Substitutions in a minibinder against a DUF1653 protein

The starting design is an 83-residue helical minibinder that lays its second and third helices across a DUF1653 domain-containing protein from the Bacillus cereus group.

Target: MKYFDMYKHHKGGEYLYFGISIPLQDDEINFTLHGSGLSKVGVAKHEETLETVELYDYFGLQRSGGAGLIFTDTKIPLVIYQSTEDEGEENIWARPVDKFFGPTVLQNGKIGPRFTLKK

Starting design: DELRRAAATAEFAYRQVDDLLERAFETFLDYLRRTGGGRELAFYDRFFENLRRLLEANPDNPPFLERLAQDAIKFFLAIIRRQ

Modelled complex:
Amino acid sequence: MKYFDMYKHHKGGEYLYFGISIPLQDDEINFTLHGSGLSKVGVAKHEETLETVELYDYFGLQRSGGAGLIFTDTKIPLVIYQSTEDEGEENIWARPVDKFFGPTVLQNGKIGPRFTLKK
Amino acid sequence: DELRRAAATAEFAYRQVDDLLERAFETFLDYLRRTGGGRELAFYDRFFENLRRLLEANPDNPPFLERLAQDAIKFFLAIIRRQ
Repeated sequence: MKYFDMYKHHKGGEYLYFGISIPLQDDEINFTLHGSGLSKVGVAKHEETLETVELYDYFGLQRSGGAGLIFTDTKIPLVIYQSTEDEGEENIWARPVDKFFGPTVLQNGKIGPRFTLKK
Repeated sequence: DELRRAAATAEFAYRQVDDLLERAFETFLDYLRRTGGGRELAFYDRFFENLRRLLEANPDNPPFLERLAQDAIKFFLAIIRRQ
């Protein structure tokens, strides 16, 4: 998979951003995969449930660096990301968008962003 | 007061993103119709419908809304370039 940006976790870790997942409905999974241009691009592990999340790409656009959208068989949108300390396809994570882009208690005790875009 | 400002910022971001994505999608569809690239129109209609549902489910999260808008627009552009 291609990364499109980097984010910094509030505790200091840096992460590669692969995209936001668009949930596929059950009929889309069965019907669309048979000629829709969707193909498997990888797997991620859900941060909360530890379940495997299957990741799909539309005509190779994510894999080729065209766009940071992914399609998943989940019910909610997820952020797909990996620590910069991991290699290849190791430890690719999926986190609900409201958690990734949501607030947390910072190390100084104040409320702030869990992840910030590294520019 | 900070909470009130944050809510106003989120509402403004939602309206901007919703308007931007609708206009971008209409332009995208017009391009496909004019160039004969409309083979997958049903998929694109469903995709846009899903995008709108994601916006409506997260109306007070500007970082998410902005990220989704950027990624969706790049997706439309990448499809056009592939044609």

Binder Phe43, Phe47, Phe64 and Phe75 rest on largely hydrophobic side chains from the target's strands, while binder Arg67 and Asp71 make polar contacts. All structures and binding changes here are computed, and none is confirmed by measurement. Each trial modifies the parent, meaning the best design so far.

Trial 1 makes Leu54→Ile in helix 2, where leucine touches target Pro23 and Pro77. The prediction versus the parent: stronger binding. Isoleucine keeps only Pro77, so the contacts do not explain the gain. Ile54 is carried forward.

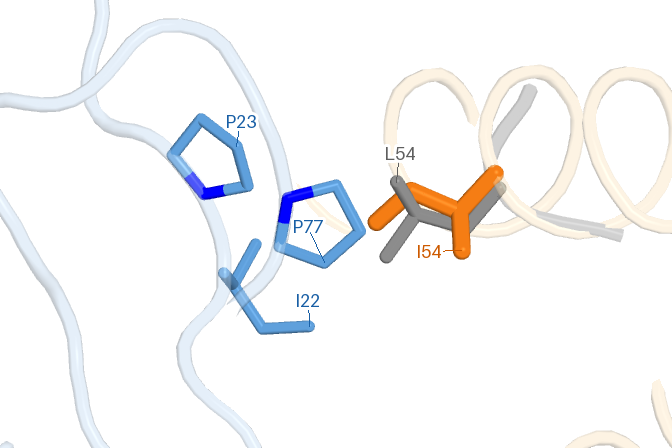
Leu54→Ile near target Pro23 and Pro77, with the old side chain gray, the new one orange and target residues blue. Dashes in these pictures mark polar contacts in a single prediction; the text follows the consensus of the predictions, so the two can differ.

Trial 2 pairs Tyr44→Arg in helix 2 with Arg67→Asn in helix 3. Tyr44 hydrogen-bonds to target Tyr58. Arg67 forms a salt bridge with target Asp5, hydrogen-bonds to Tyr7 and lies against Tyr17, Ile20 and Phe101. Once both are made, the binder is expected to grip far more loosely than the parent, which stays. No reliable pose emerges, so any blame on the lost side chains' bonds is only inference.

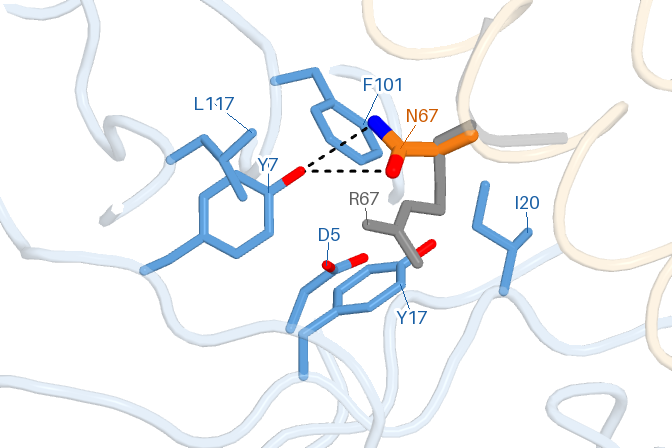
Arg67→Asn with target Asp5, Tyr7, Tyr17, Ile20 and Phe101.

Trial 3 combines Arg46→Met in helix 2 with Phe75→Met in helix 3. Arg46 pairs with target Asp27, and Phe75 sits among target Tyr58, Leu61, Ala67, Leu69 and Phe71. The short version: much worse predicted binding, and the pair is dropped. Met46 trades the salt bridge for contact with target Leu24 and Glu28, while Met75 loses target Leu61. Removing either the charge or the ring could be responsible.

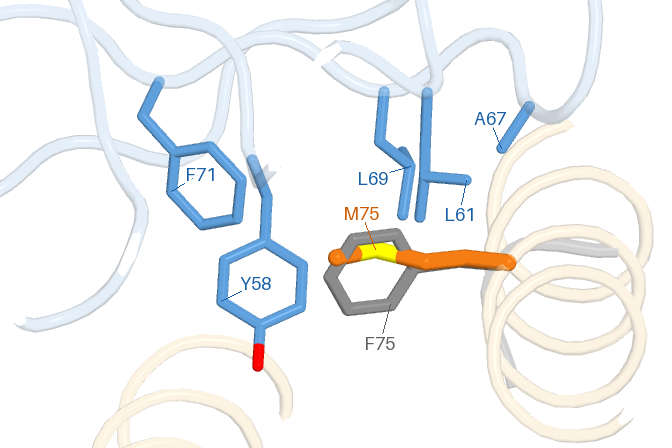
Phe75→Met among target Tyr58, Leu61, Ala67, Leu69 and Phe71.

Trial 4 makes Leu51→Tyr and Arg67→Lys. Leu51, in helix 2, grazes target Ile22, while Arg67 links target Asp5 and Tyr7. Against the parent, the pair is predicted to leave a far poorer binder and is discarded. Tyr51 finds no lasting contact. Lysine keeps the salt bridge but misses target Tyr7, perhaps because its amine cannot span partners as arginine's broad tip can. The bulkier tyrosine may also contribute.

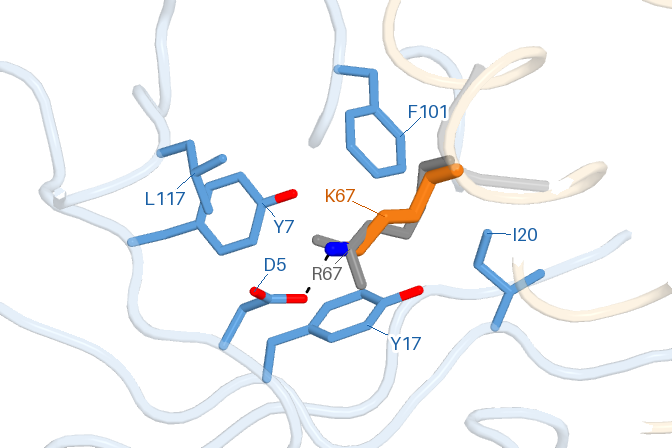
Arg67→Lys beside target Asp5, Tyr7 and Tyr17.

Trial 5 tries Arg67→Gln with Phe75→Leu, changing the residues that face target Asp5 and the patch around target Leu69. Should the binder carry both, its predicted affinity falls sharply, so the parent stands. Glutamine hydrogen-bonds to target Asp5 and Tyr7 without a salt bridge, leucine reaches only target Leu69, and the binder shifts position. Weakening both sites together may unseat it.

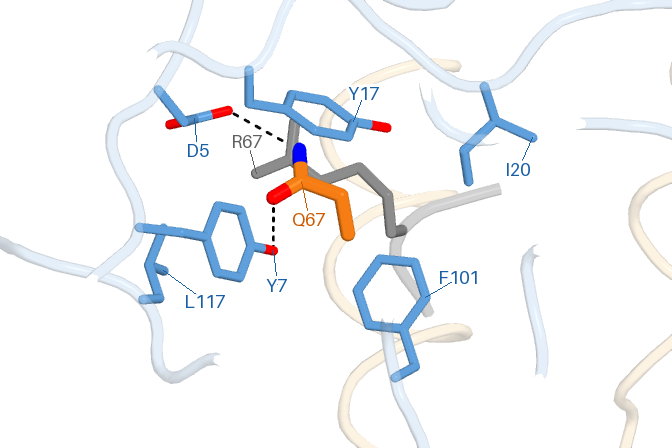
Arg67→Gln beside target Asp5, Tyr7 and Phe101.

Trial 6 makes Glu40→Gln in a binder loop that brushes target Tyr58 and Phe59. The prediction versus the parent: equivalent, and Glu40 stays. Glutamine also skims target Gly35 and Ser36, but such marginal contacts probably contribute little.

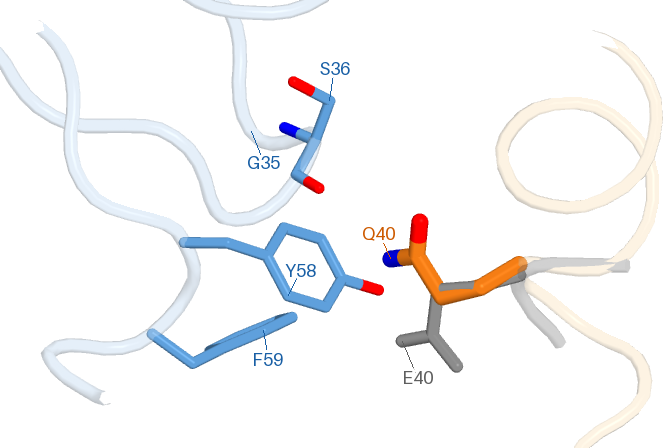
Glu40→Gln near target Gly35, Ser36, Tyr58 and Phe59.

Trial 7 joins Leu51→Met, at the fringe of target Ile22, to Arg67→Thr, opposite target Asp5 and Tyr7. With both made, the modelled grip is looser than the parent's, and neither is kept. Met51 has no stable partner, and threonine retains only target Ile20 and Phe101. The missing polar bonds plausibly hurt. Yet the loss is smaller than with lysine or glutamine, which preserve more, so their accompanying substitutions may matter too.

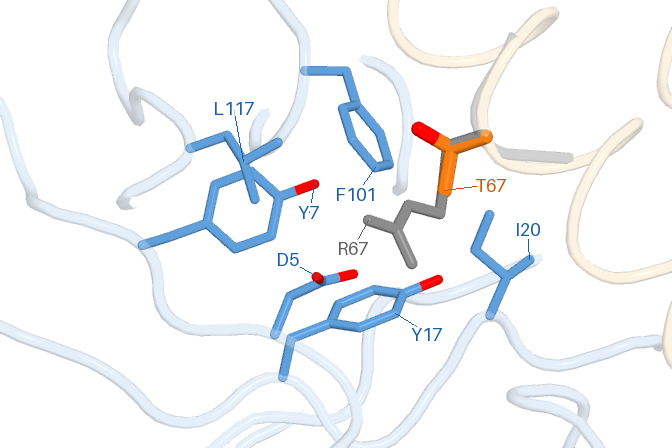
Arg67→Thr with target Asp5, Tyr7, Ile20 and Phe101.

Trial 8 makes Arg82→Glu at the end of helix 3, where arginine leans on target Phe59. In short, no change in binding is predicted, and Arg82 remains. Glutamate leaves Phe59 and only grazes target Leu61, suggesting that this edge contact is dispensable.

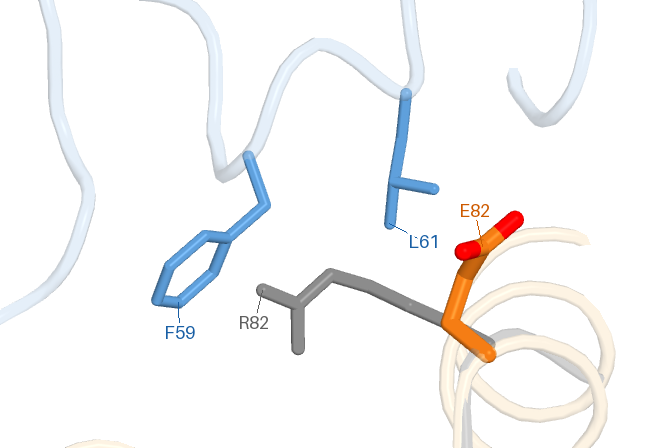
Arg82→Glu near target Phe59 and Leu61.

Trial 9 combines Phe12→Arg with Asp71→Glu. Phe12, in helix 1, has no persistent target contact, while Asp71, in helix 3, hydrogen-bonds to target Tyr17 and touches Gly68 and Leu69. Against the parent, the pair is predicted to make a better binder. Glutamate keeps those contacts and adds a hydrogen bond to the backbone of target Gly68, although binder Phe75 loses target Ala67. Its extra methylene probably supplies the reach. Arg12 remains off the interface, but the two effects cannot be separated. Both are carried forward.

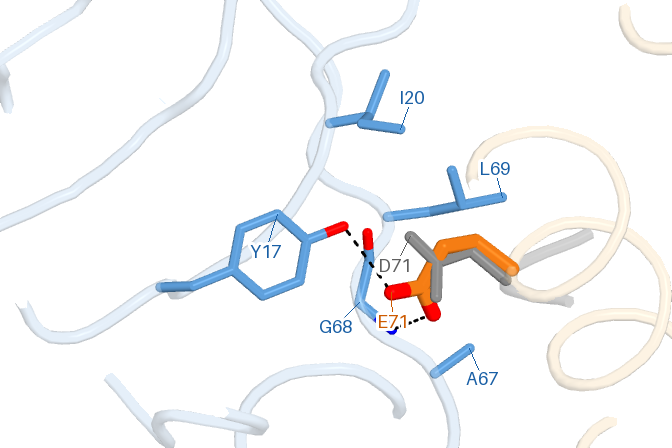
Asp71→Glu with target Tyr17, Gly68 and Leu69.

Trial 10 repeats Glu40→Gln on the new parent, whose glutamate just reaches target Tyr58. Should the binder carry it, affinity is expected to hold steady. Glutamine makes the same glancing contacts as before, again suggesting that charge matters little here, and it is not adopted.

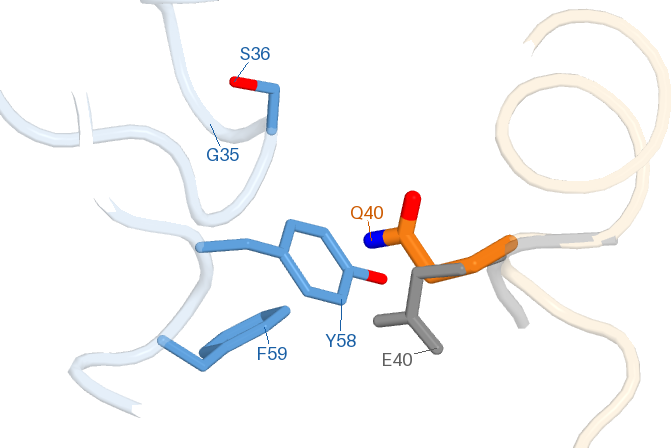
Glu40→Gln beside target Gly35, Ser36, Tyr58 and Phe59.

Trial 11 makes Ala78→Tyr in helix 3, where alanine meets target Leu61 and Gly66. The prediction versus the parent: equivalent, so Ala78 stays. Tyrosine keeps both neighbors and hydrogen-bonds to the backbone of target Phe59, but binder Phe75 loses target Phe71. Gain and loss may cancel.

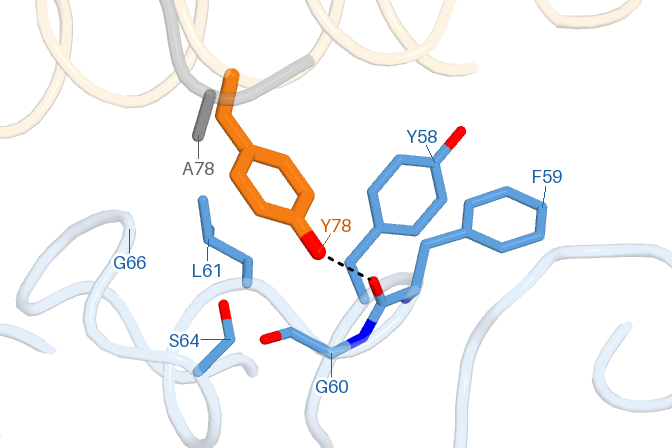
Ala78→Tyr near target Phe59, Leu61 and Gly66.

Trial 12 pairs Asn50→Arg in helix 2 with Asn58→His in the following loop. Asn50 hydrogen-bonds to the backbone of target Pro23, and Asn58 brushes target Pro77 and Val97. Once both are made, the binder is predicted to grip about as tightly as the parent, which is retained. Arginine keeps the backbone bond and adds target Ile22, while histidine settles against target Pro77, Val97 and Asp98. These peripheral gains may barely repay the cost of displacing water.

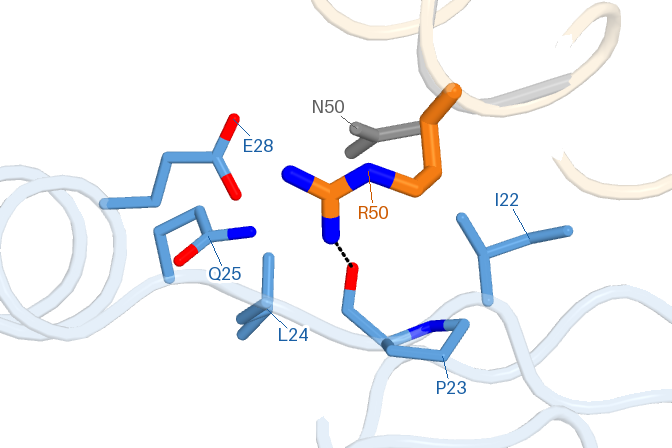
Asn50→Arg near target Ile22, Pro23 and Glu28.

Trial 13 couples Phe47→Ile with Asn50→Arg. In helix 2, Phe47 covers target Ile22, Leu69 and Phe71, next to Asn50's bond with target Pro23. The short version: no predicted change, and no new parent. Isoleucine loses target Leu69, while arginine keeps the bond and adds a salt bridge to target Glu28. Either both are tolerated or one offsets the other.

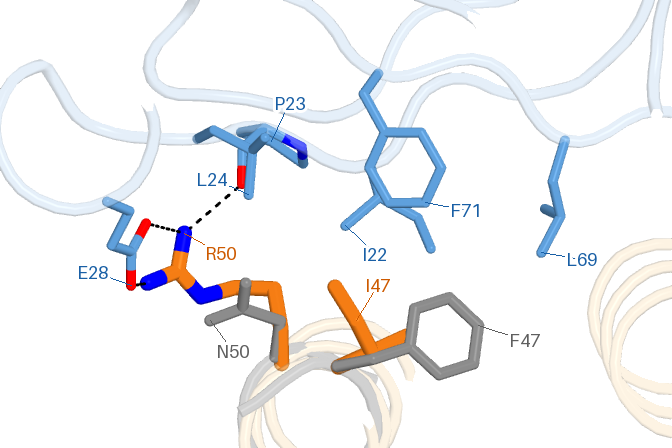
Asn50→Arg and Phe47→Ile with target Ile22, Pro23, Glu28, Leu69 and Phe71.

Trial 14 makes Phe75→Leu alone, replacing a ring that contacts target Tyr58, Leu61, Leu69 and Phe71. Against the parent, this is predicted to leave a poorer binder, so Phe75 stays. Leucine touches target Leu61, Ala67 and Leu69 but neither aromatic residue. Hydrophobicity alone seems insufficient, and the patch probably needs the ring's breadth, consistent with the earlier methionine and leucine variants.

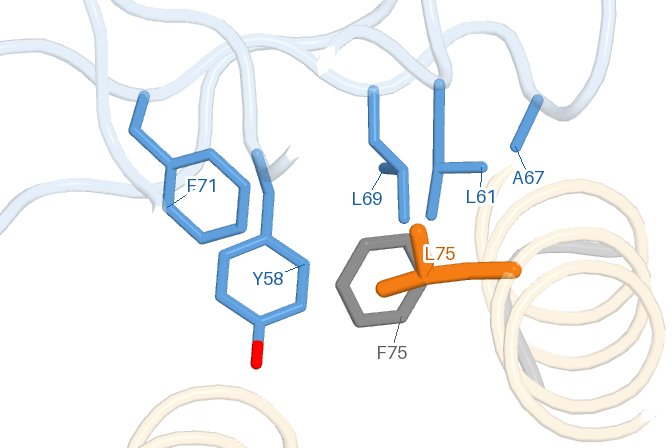
Phe75→Leu among target Tyr58, Leu61, Leu69 and Phe71.

Trial 15 isolates Asn58→His, where the binder's asparagine lightly meets target Pro77 and Val97. Should the binder carry it, computed affinity holds steady, and the parent is unchanged. Histidine rests on target Pro77, and both it and binder Asn61 hydrogen-bond to target Asp98. These bonds may simply replace ones made with water.

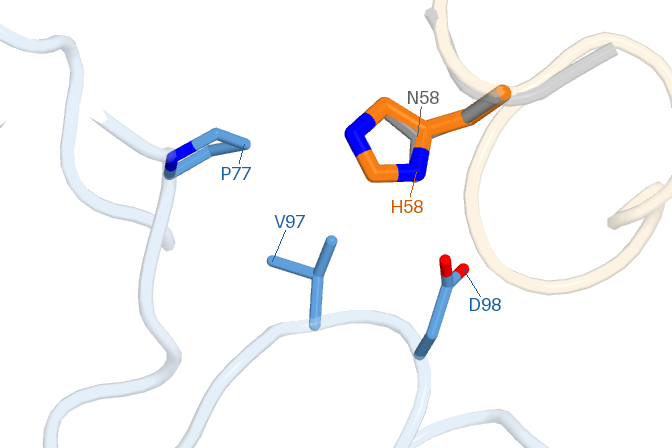
Asn58→His beside target Pro77, Val97 and Asp98.

Trial 16 makes Phe64→Ile early in helix 3, where the ring nestles against target Ile20, Val97 and Phe101. Once it is made, the modelled grip is far looser than the parent's, and Phe64 is kept. Isoleucine loses target Ile20, and farther along, binder Glu71 loses its bond to target Tyr17 and Ala78 leaves target Gly66. The shorter, branched side chain probably underfills the site and disturbs how the helix sits.

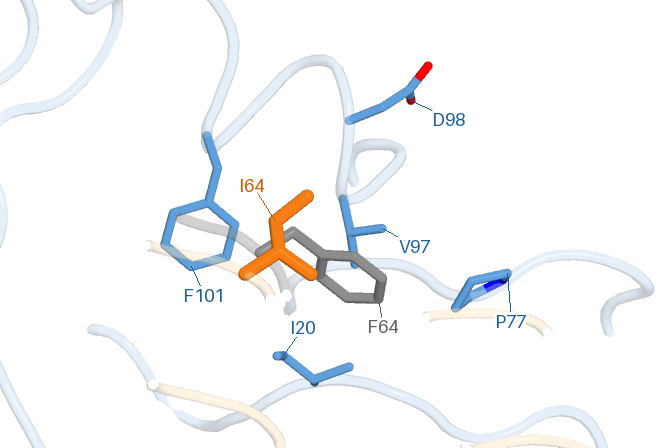
Phe64→Ile among target Ile20, Val97 and Phe101.

Trial 17 makes Glu71→Trp, replacing the hydrogen-bond partner of target Tyr17 and the Gly68 backbone. In short, predicted binding is much worse, and Glu71 stays. The variant cannot be placed reliably, so its contacts are unknown. Tryptophan cannot accept hydrogen bonds as a carboxylate does and is probably too large here.

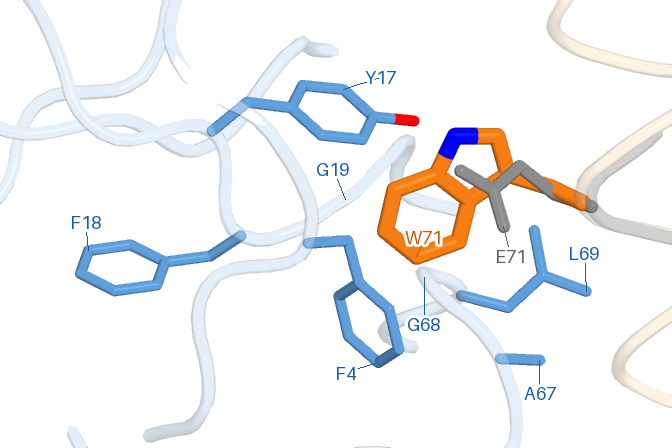
Glu71→Trp, laid onto the parent's pose, near target Tyr17, Gly68 and Leu69.

The best design overall carries Phe12→Arg, Leu54→Ile and Asp71→Glu. It has a confidently modelled interface and is predicted to bind better than the start.

Final design: DELRRAAATAERAYRQVDDLLERAFETFLDYLRRTGGGRELAFYDRFFENLRRILEANPDNPPFLERLAQEAIKFFLAIIRRQ

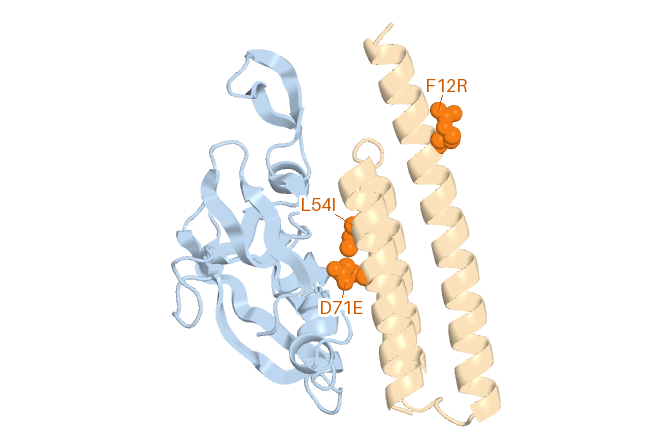
The final complex, with the target pale blue, the binder pale orange and the side chains that differ from the start as orange spheres.

The predictions favor a binder anchored through helix 3. They favor aromatic rings at binder position 64, against target Ile20, Val97 and Phe101, and at position 75, against target Tyr58, Leu61, Leu69 and Phe71. Between these, they favor Arg67 bridging target Asp5 and Tyr7, and Glu71 reaching target Tyr17 and the Gly68 backbone, although Arg67 is only ever replaced in paired substitutions and Glu71 arrives together with Arg12. Helix 2 supplies further packing, with isoleucine preferred to leucine at position 54. The substitutions tried at binder positions 40, 50, 58, 78 and 82 make little predicted difference, even when they add contacts. The changes to avoid are smaller nonaromatic side chains at 64 or 75, a bulky ring at 71 and, probably, giving up arginine at 67.